# Designing an antibody Fv against a Psychrosphaera LprI family protein

The target was a lysozyme inhibitor LprI family protein from Psychrosphaera.

Target sequence: MLNKKFLLVYLLLFVSEGLLANKIDAEYVDRFGVPEVNVCKTKFDDKVNYSACLDTVHTSKVRELEIWQKNIVFKLQEVAEINGRRDAITLFKSTSKEFEQFKNKNCKWQYLSMLPDASIAANMSKECHIYMTIQRTNELKQLSQFEFF

Starting Fv, numbered sequentially along each chain: VH: DVQLQESGPSLVKPSQTLSLTCSVTGDSVKNNAWSWIRKFPGNRLEYMGYVFDDGLPYYNPSLKSRISITRDTSKNQYYLDLNSVTTEDTATYYCANKSGKYWGQGTLVTVSA VL: DIVLTQSPATLSVTPGNSVSLSCRASQSVYRSLHWYQQKSHESPRLLIKYASYRLSGIPSRFRGRGRGTRFRLSINSVETEDFGMYFCQQRLDLLTTFGGGTKLEIK

The two are predicted to dock like this:
């Protein structure tokens, strides 16, 4: 049935389709417009490297959020020496834990809504995690500017 | 009562690593956030960095490529490592808690060939 | 970085008189400004945190006030033990910074 020319053409088409399946659609954009995510899109046109770039951005943004959370806890500890309200510290730490739970669920329903296209769903979920982490960090920066007593 | 004491060399050669130890007595190093601060000739103070009560560090961006602050909870100590020093790193080095309530006595470190 | 400018650089006073030291921030630090004293051959000593809260054991002649970009430390009836350097510090940013200091000296 297949001769060497037909088999070669078939193999070339199969390899070509595999290479295109690994590329990001040129029209794809991050729904949230995050600058660091846009940098990943401009640096990489393949799904694997784009996804790895998103992981690097997310890790960096999580580290920044952790620093700001610790800074708020430190400020609340100093205030507690004045007003005795250590329950504010406990409640703030609880909101940090609840934020992670909310972020996970909020990005998960978006992931599920994009199935069965798992690669698009995964990238959109990572973009959601990055965006929410940045937004929470900005909120904590703003709150840290207020007087707590 | 909480007491802090710096220890380490008073003389370091250029390009070497400056390593200092802060020994904490009167409380656990896990119960505070701890910092290193230096005072240059001419009375200018510089905040070098700190570690939170769980060991998460934050460093002055001007030192970020050269500085490390770590701790050993079993010895109740925390440490400063400053790499690739120059004569401009000559200063009195203080350990202190992040709130500024507790300070060591300070140790003069001279960077000279 | 948030820059703190202290003035005057040196302040000469006869014991018993009152003085006021100034610290100005390059941007609002709200009330996140703190005052230290450093006498010769001593470590810095925190006097006032959050602009106006005097720490336990600090004499009541020390008063802090201000918010935003302008802050003052007042010392009523200066005593001989008060002479030395005074620094302001901001803690709004993750990188805390100090002012250049005011030297309080005997006239």

All structures and binding effects here are computational predictions, and none was measured.

## Heavy Y58D and light L94M

Heavy Y58, in CDR-H2, rested on target I67, while light L94, in CDR-L3, touched target I67, W68 and N71. With Y58D and L94M, the modelled complex seemed far more loosely bound. No reliable pose emerged, so there were no new contacts to interpret, though aspartate would be a poor neighbour for an isoleucine.

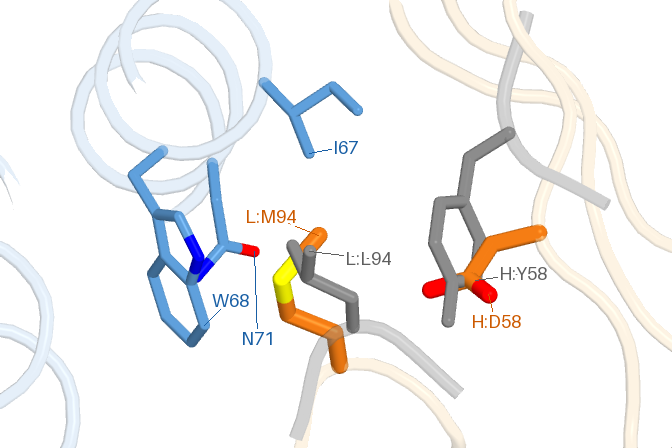
Light L94M and heavy Y58D beside target I67, W68 and N71, with old side chains gray, new ones orange and target residues blue. The close-ups each come from a single predicted structure, whose polar contacts are dashed; the text goes by what most predictions agree on, which may be fewer bonds.

## Heavy F52Y and light R91Q

Heavy F52 lay against target K70 and N71, and light R91 formed a salt bridge with target E78. These mutations were expected to leave affinity about intact, and the baseline stood. Y52 kept only K70, and Q91 touched target F74. Light K49 switched its salt bridge from target E81 to E78, perhaps covering for the arginine.

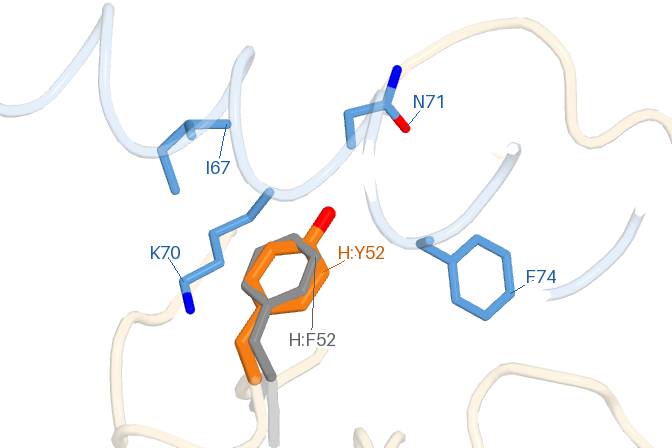
Heavy F52Y with target I67, K70, N71 and F74.

## Light S32D and D93G

Neither light S32, in CDR-L1, nor light D93 had a steady target contact. Recognition was predicted to improve, and this candidate became the baseline. D32 formed a salt bridge with target K75, while G93 grazed target W68 and N71. Light K49 also paired with target E78, and light R91 reached target F74. The new charge pair probably helped, as might removing a carboxylate beside the tryptophan.

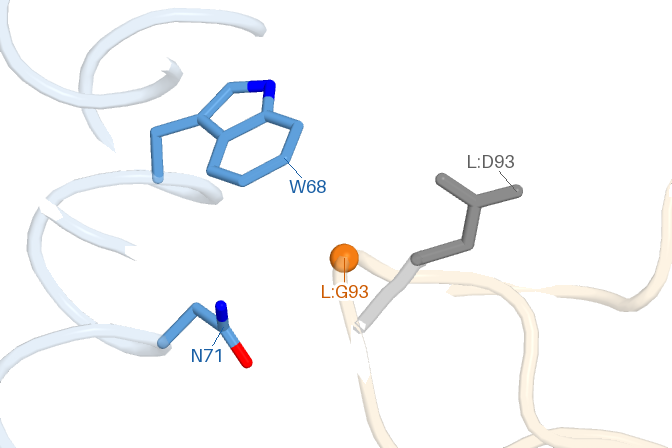
Light D93G with target W68 and N71.

## Heavy K98I and K101H

In CDR-H3, heavy K98 leaned on target F74, and heavy K101 had no lasting contact. On the prediction, I'd call this pair a heavy loser for binding. I98 still touched F74 and H101 brushed target E81, but light R91 lost F74. Those small shifts hardly explained so large a drop.

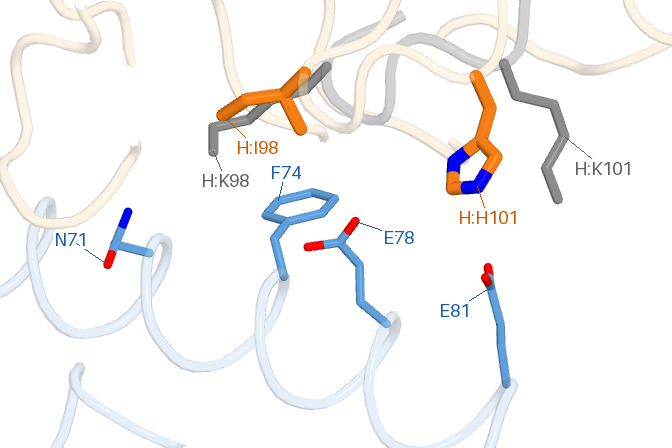
Heavy K98I and K101H with target N71, F74, E78 and E81.

## Light K49H and Y50Q

Light K49, a framework residue, bridged target E78 and E81, hydrogen-bonded to the E78 backbone and touched I82. Light Y50 covered target E78, V79 and F149. With both mutations applied, computed binding went down sharply. H49 retained only I82, and Q50 only F149. Losing both the positive charge and the ring probably left this partly acidic, partly hydrophobic patch poorly matched.

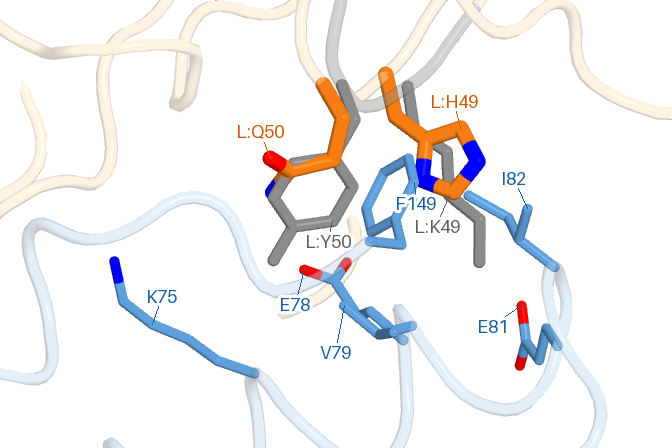
Light K49H and Y50Q with target E78, V79, E81, I82 and F149.

## Heavy P57W and K98M

Heavy P57 only skimmed target I67, and heavy K98 lay on target F74. With P57W and K98M, the modelled complex seemed more tightly bound, and both were carried forward. W57 lay against target R63 and hydrogen-bonded to it through its own backbone. M98 kept F74. Tryptophan suits an arginine neighbour, and methionine offers lysine's reach without its charge, so either could have contributed.

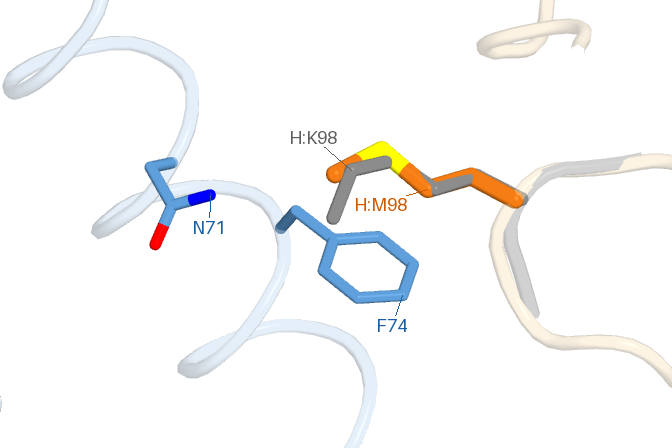
Heavy K98M with target N71 and F74.

## Light Y30G and T96F

Light Y30 touched and hydrogen-bonded to target Q145, whereas light T96 made no steady contact. The pair was expected to raise affinity and joined the baseline. F96 met target F74, and G30 just reached target E147. Light R31 gained a salt bridge to E147 and contact with target F149, including a hydrogen bond to its backbone. Aromatic packing and more room for R31 plausibly outweighed the departure of heavy Y58 from target I67 and heavy S99 from F74.

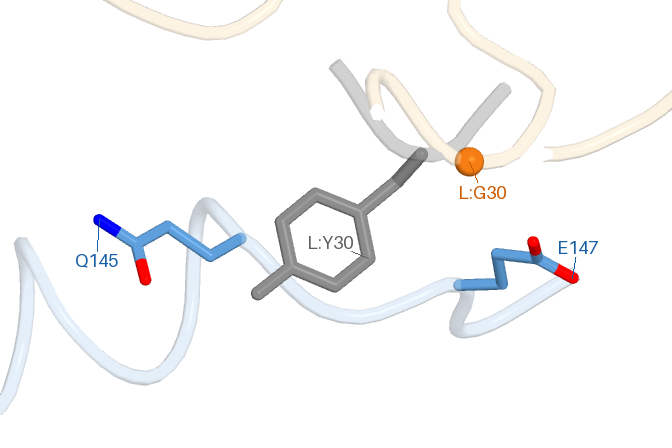
Light Y30G with target Q145 and E147.

## Heavy L56Y and light L94N

Heavy L56 sat against target E66 and I67, and light L94 against target I67, W68 and N71. Recognition was predicted to deteriorate greatly. Y56 touched E66 and target K70, while N94 kept W68 and hydrogen-bonded to N71. Both let go of I67, and the new polar contact apparently could not replace that hydrophobic cover.

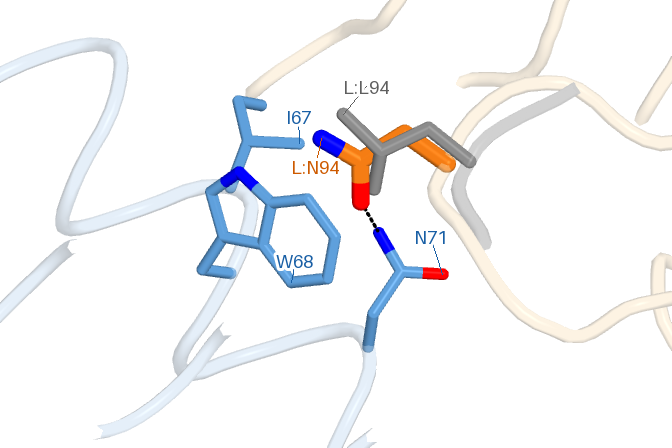
Light L94N with target I67, W68 and N71.

## Heavy L56S and light D32L

Heavy L56 contacted target E66 and I67, and light D32 paired with target K75. I'd call this candidate a major loser for predicted binding. S56 scarcely reached target I67 and K70. L32 touched target K75 and F149 but could not form the salt bridge, and light R31 lost its hold on target E147 and F149. Reduced packing and broken charge pairs probably both counted.

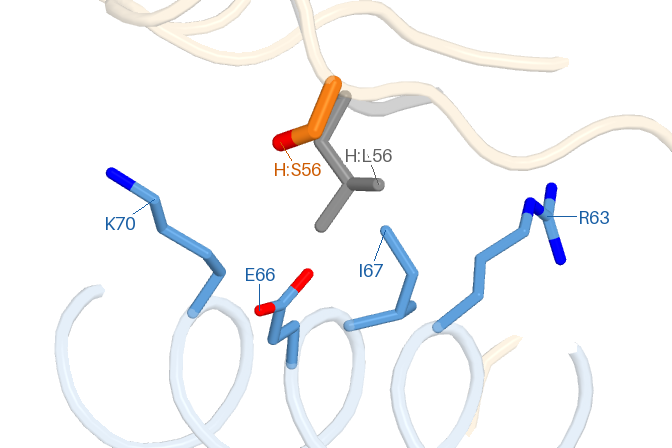
Heavy L56S with target R63, E66, I67 and K70.

## Heavy F52L and W57L

Heavy F52 lay on target K70, and heavy W57 on target R63. With leucine at both positions, computed binding went down. L52 kept K70, but L57 lost R63, backbone hydrogen bond included, and only grazed target I67. That pointed to the tryptophan, although the pairing left it unproven.

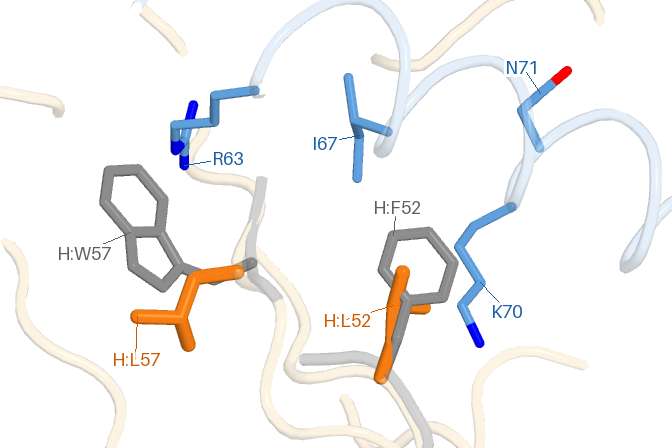
Heavy F52L and W57L with target R63, I67, K70 and N71.

## Heavy L56Y and light D32N

Here heavy L56 again started against target E66 and I67, with light D32 bridging target K75. The mutated complex seemed more loosely bound in the model. Y56 kept both contacts, added target K70 and hydrogen-bonded to E66, but heavy D53 lost its salt bridge to K70. N32 only brushed target K75 and S144. Since asparagine nearly matches aspartate in shape, charge likely mattered there.

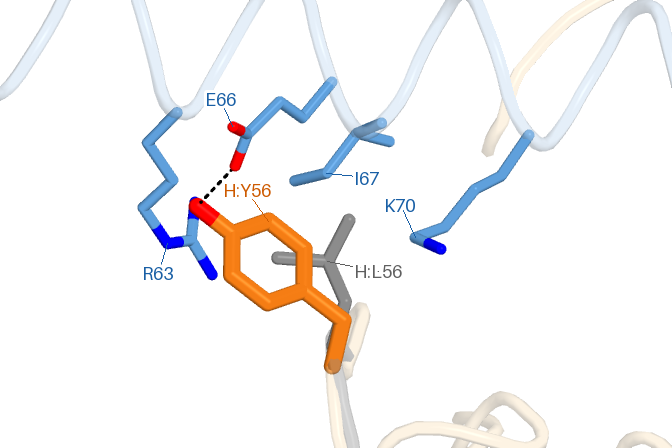
Heavy L56Y with target R63, E66, I67 and K70.

## Heavy L56V and light Y50F

Heavy L56 touched target E66 and I67, and light Y50 now spanned target E78, V79, I82 and F149. These mutations were expected to leave affinity roughly unchanged, and were not kept. V56 held both partners and added target K70, while F50 held all four. A smaller aliphatic group apparently sufficed at heavy 56, as did a bare ring at light 50.

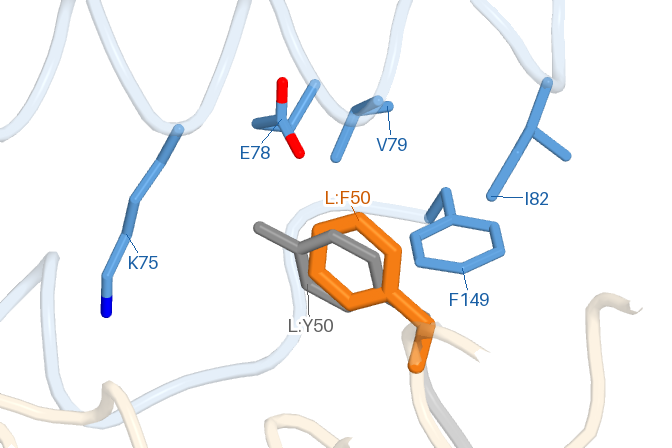
Light Y50F with target E78, V79, I82 and F149.

## Light Y50F and F96M

Light Y50 covered the same four target residues, and light F96 met target F74. Recognition was predicted to continue about unaltered, leaving the baseline in place. Both replacements preserved those contacts, although light R31 lost its polar links to target E147 and F149. The tyrosine hydroxyl again looked dispensable, and position 96 seemed to accept a nonaromatic hydrophobe.

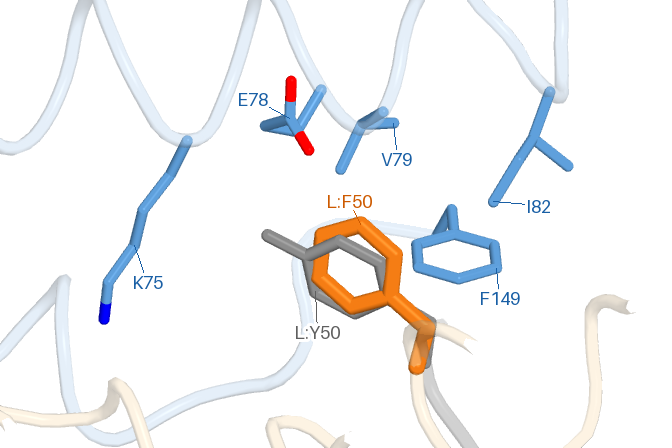
Light Y50F with target K75, E78, V79, I82 and F149.

## Light G93R and L94I

The backbone of light G93 hydrogen-bonded to target N71, while light L94 touched target I67, W68 and N71. Going by the model, I'd call the pair a loser for binding. I94 retained all three partners, but R93 made no steady contact. Glycine may have allowed a backbone shape that arginine disfavors, though isoleucine's different branching could also have hurt.

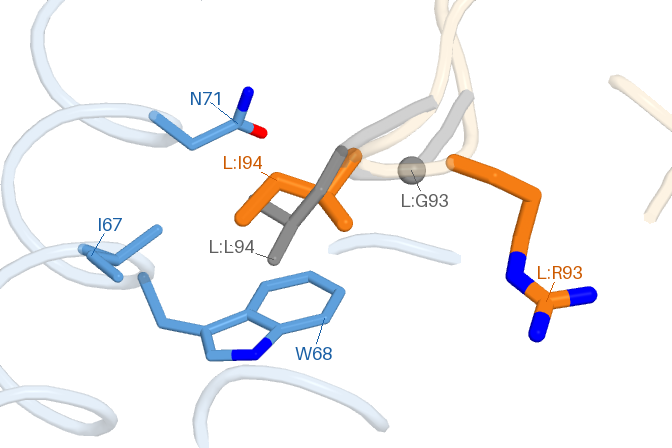
Light L94I and G93R with target I67, W68 and N71.

## Heavy S99N and light L92Q

Heavy S99 grazed target F74 and E78. Light L92 touched target Q145 and hydrogen-bonded through its backbone to target K75. With both mutated, computed binding stayed about flat, and the baseline remained. N99 contacted F74 and hydrogen-bonded to E78, while Q92 kept the K75 bond and added one to the Q145 backbone. The new bonds may only have repaid the cost of displacing water.

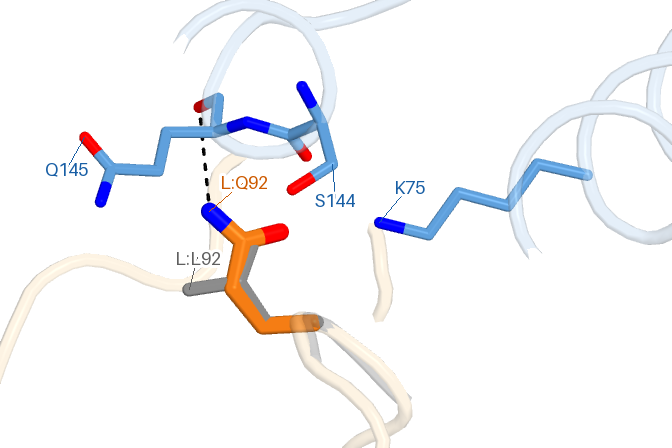
Light L92Q with target K75, S144 and Q145.

## Heavy D53S and light L94A

Heavy D53 formed a salt bridge with target K70, and light L94 lay against target I67, W68 and N71. With D53S and L94A, the modelled complex seemed less tightly bound. S53 had no steady partner, A94 hardly reached its three, and light G93 lost its bond to N71. Either the missing charge or the missing bulk could account for it.

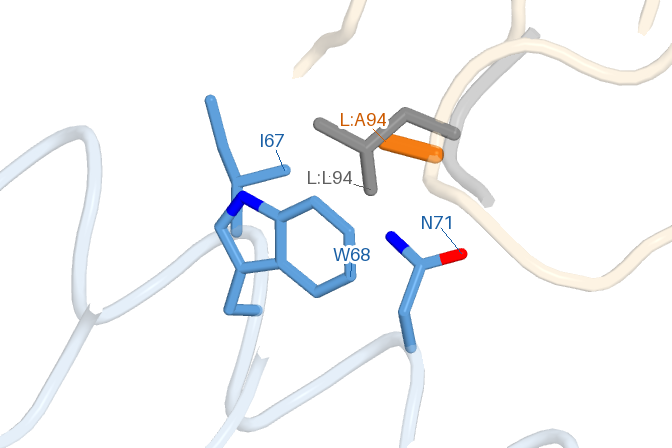
Light L94A with target I67, W68 and N71.

## Light D32S and L94D

Light D32 paired with target K75, and light L94 occupied its patch on target I67, W68 and N71. These mutations were expected to lower affinity drastically. S32 lost contact, D94 only skimmed the patch, and light R31 lost its salt bridge to target E147. A carboxylate beside hydrophobic residues probably compounded the loss of the charge pairs.

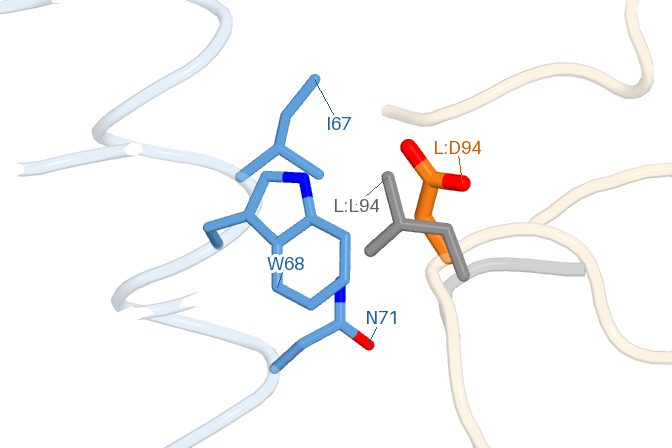
Light L94D with target I67, W68 and N71.

## The final design and what the target favors

The best design carried heavy P57W and K98M with light Y30G, S32D, D93G and T96F. It was predicted to bind far better than the start, with a confidently modelled interface.

Final Fv: VH: DVQLQESGPSLVKPSQTLSLTCSVTGDSVKNNAWSWIRKFPGNRLEYMGYVFDDGLWYYNPSLKSRISITRDTSKNQYYLDLNSVTTEDTATYYCANMSGKYWGQGTLVTVSA VL: DIVLTQSPATLSVTPGNSVSLSCRASQSVGRDLHWYQQKSHESPRLLIKYASYRLSGIPSRFRGRGRGTRFRLSINSVETEDFGMYFCQQRLGLLFTFGGGTKLEIK

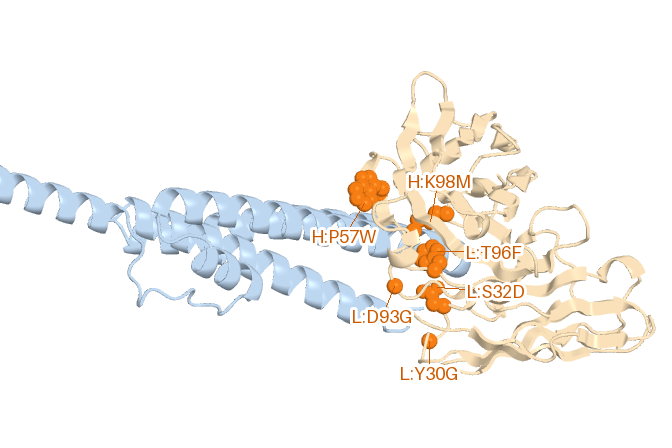
The whole final complex, with the target pale blue, the binder pale orange and side chains that differ from the start as orange spheres.

Because mutations came in pairs, preferences at single positions remained inferences. The predictions favored matching charges along the target's helical face: aspartate at light 32 for target K75, aspartates at heavy 53 and 54 for target K70, and light K49 for target E78 and E81. Light R91 also served E78, though glutamine was tolerated there, and light R31 and R67 paired with E147 in a target loop.

Among those charges, the models favored hydrophobic cover. This meant leucine at light 94 for target I67 and W68, leucine or valine at heavy 56, and tryptophan at heavy 57 for target R63. Target F74 suited methionine at heavy 98 and phenylalanine or methionine at light 96, while target V79, I82 and F149 suited an aromatic ring at light 50. Glycines at light 30 and 93 accompanied predicted gains.

The predictions argued most consistently against replacing light L94, especially with polar residues, or removing the charge at light 32, since every such candidate fared worse. Extra hydrogen bonds did not make up for lost packing or salt bridges.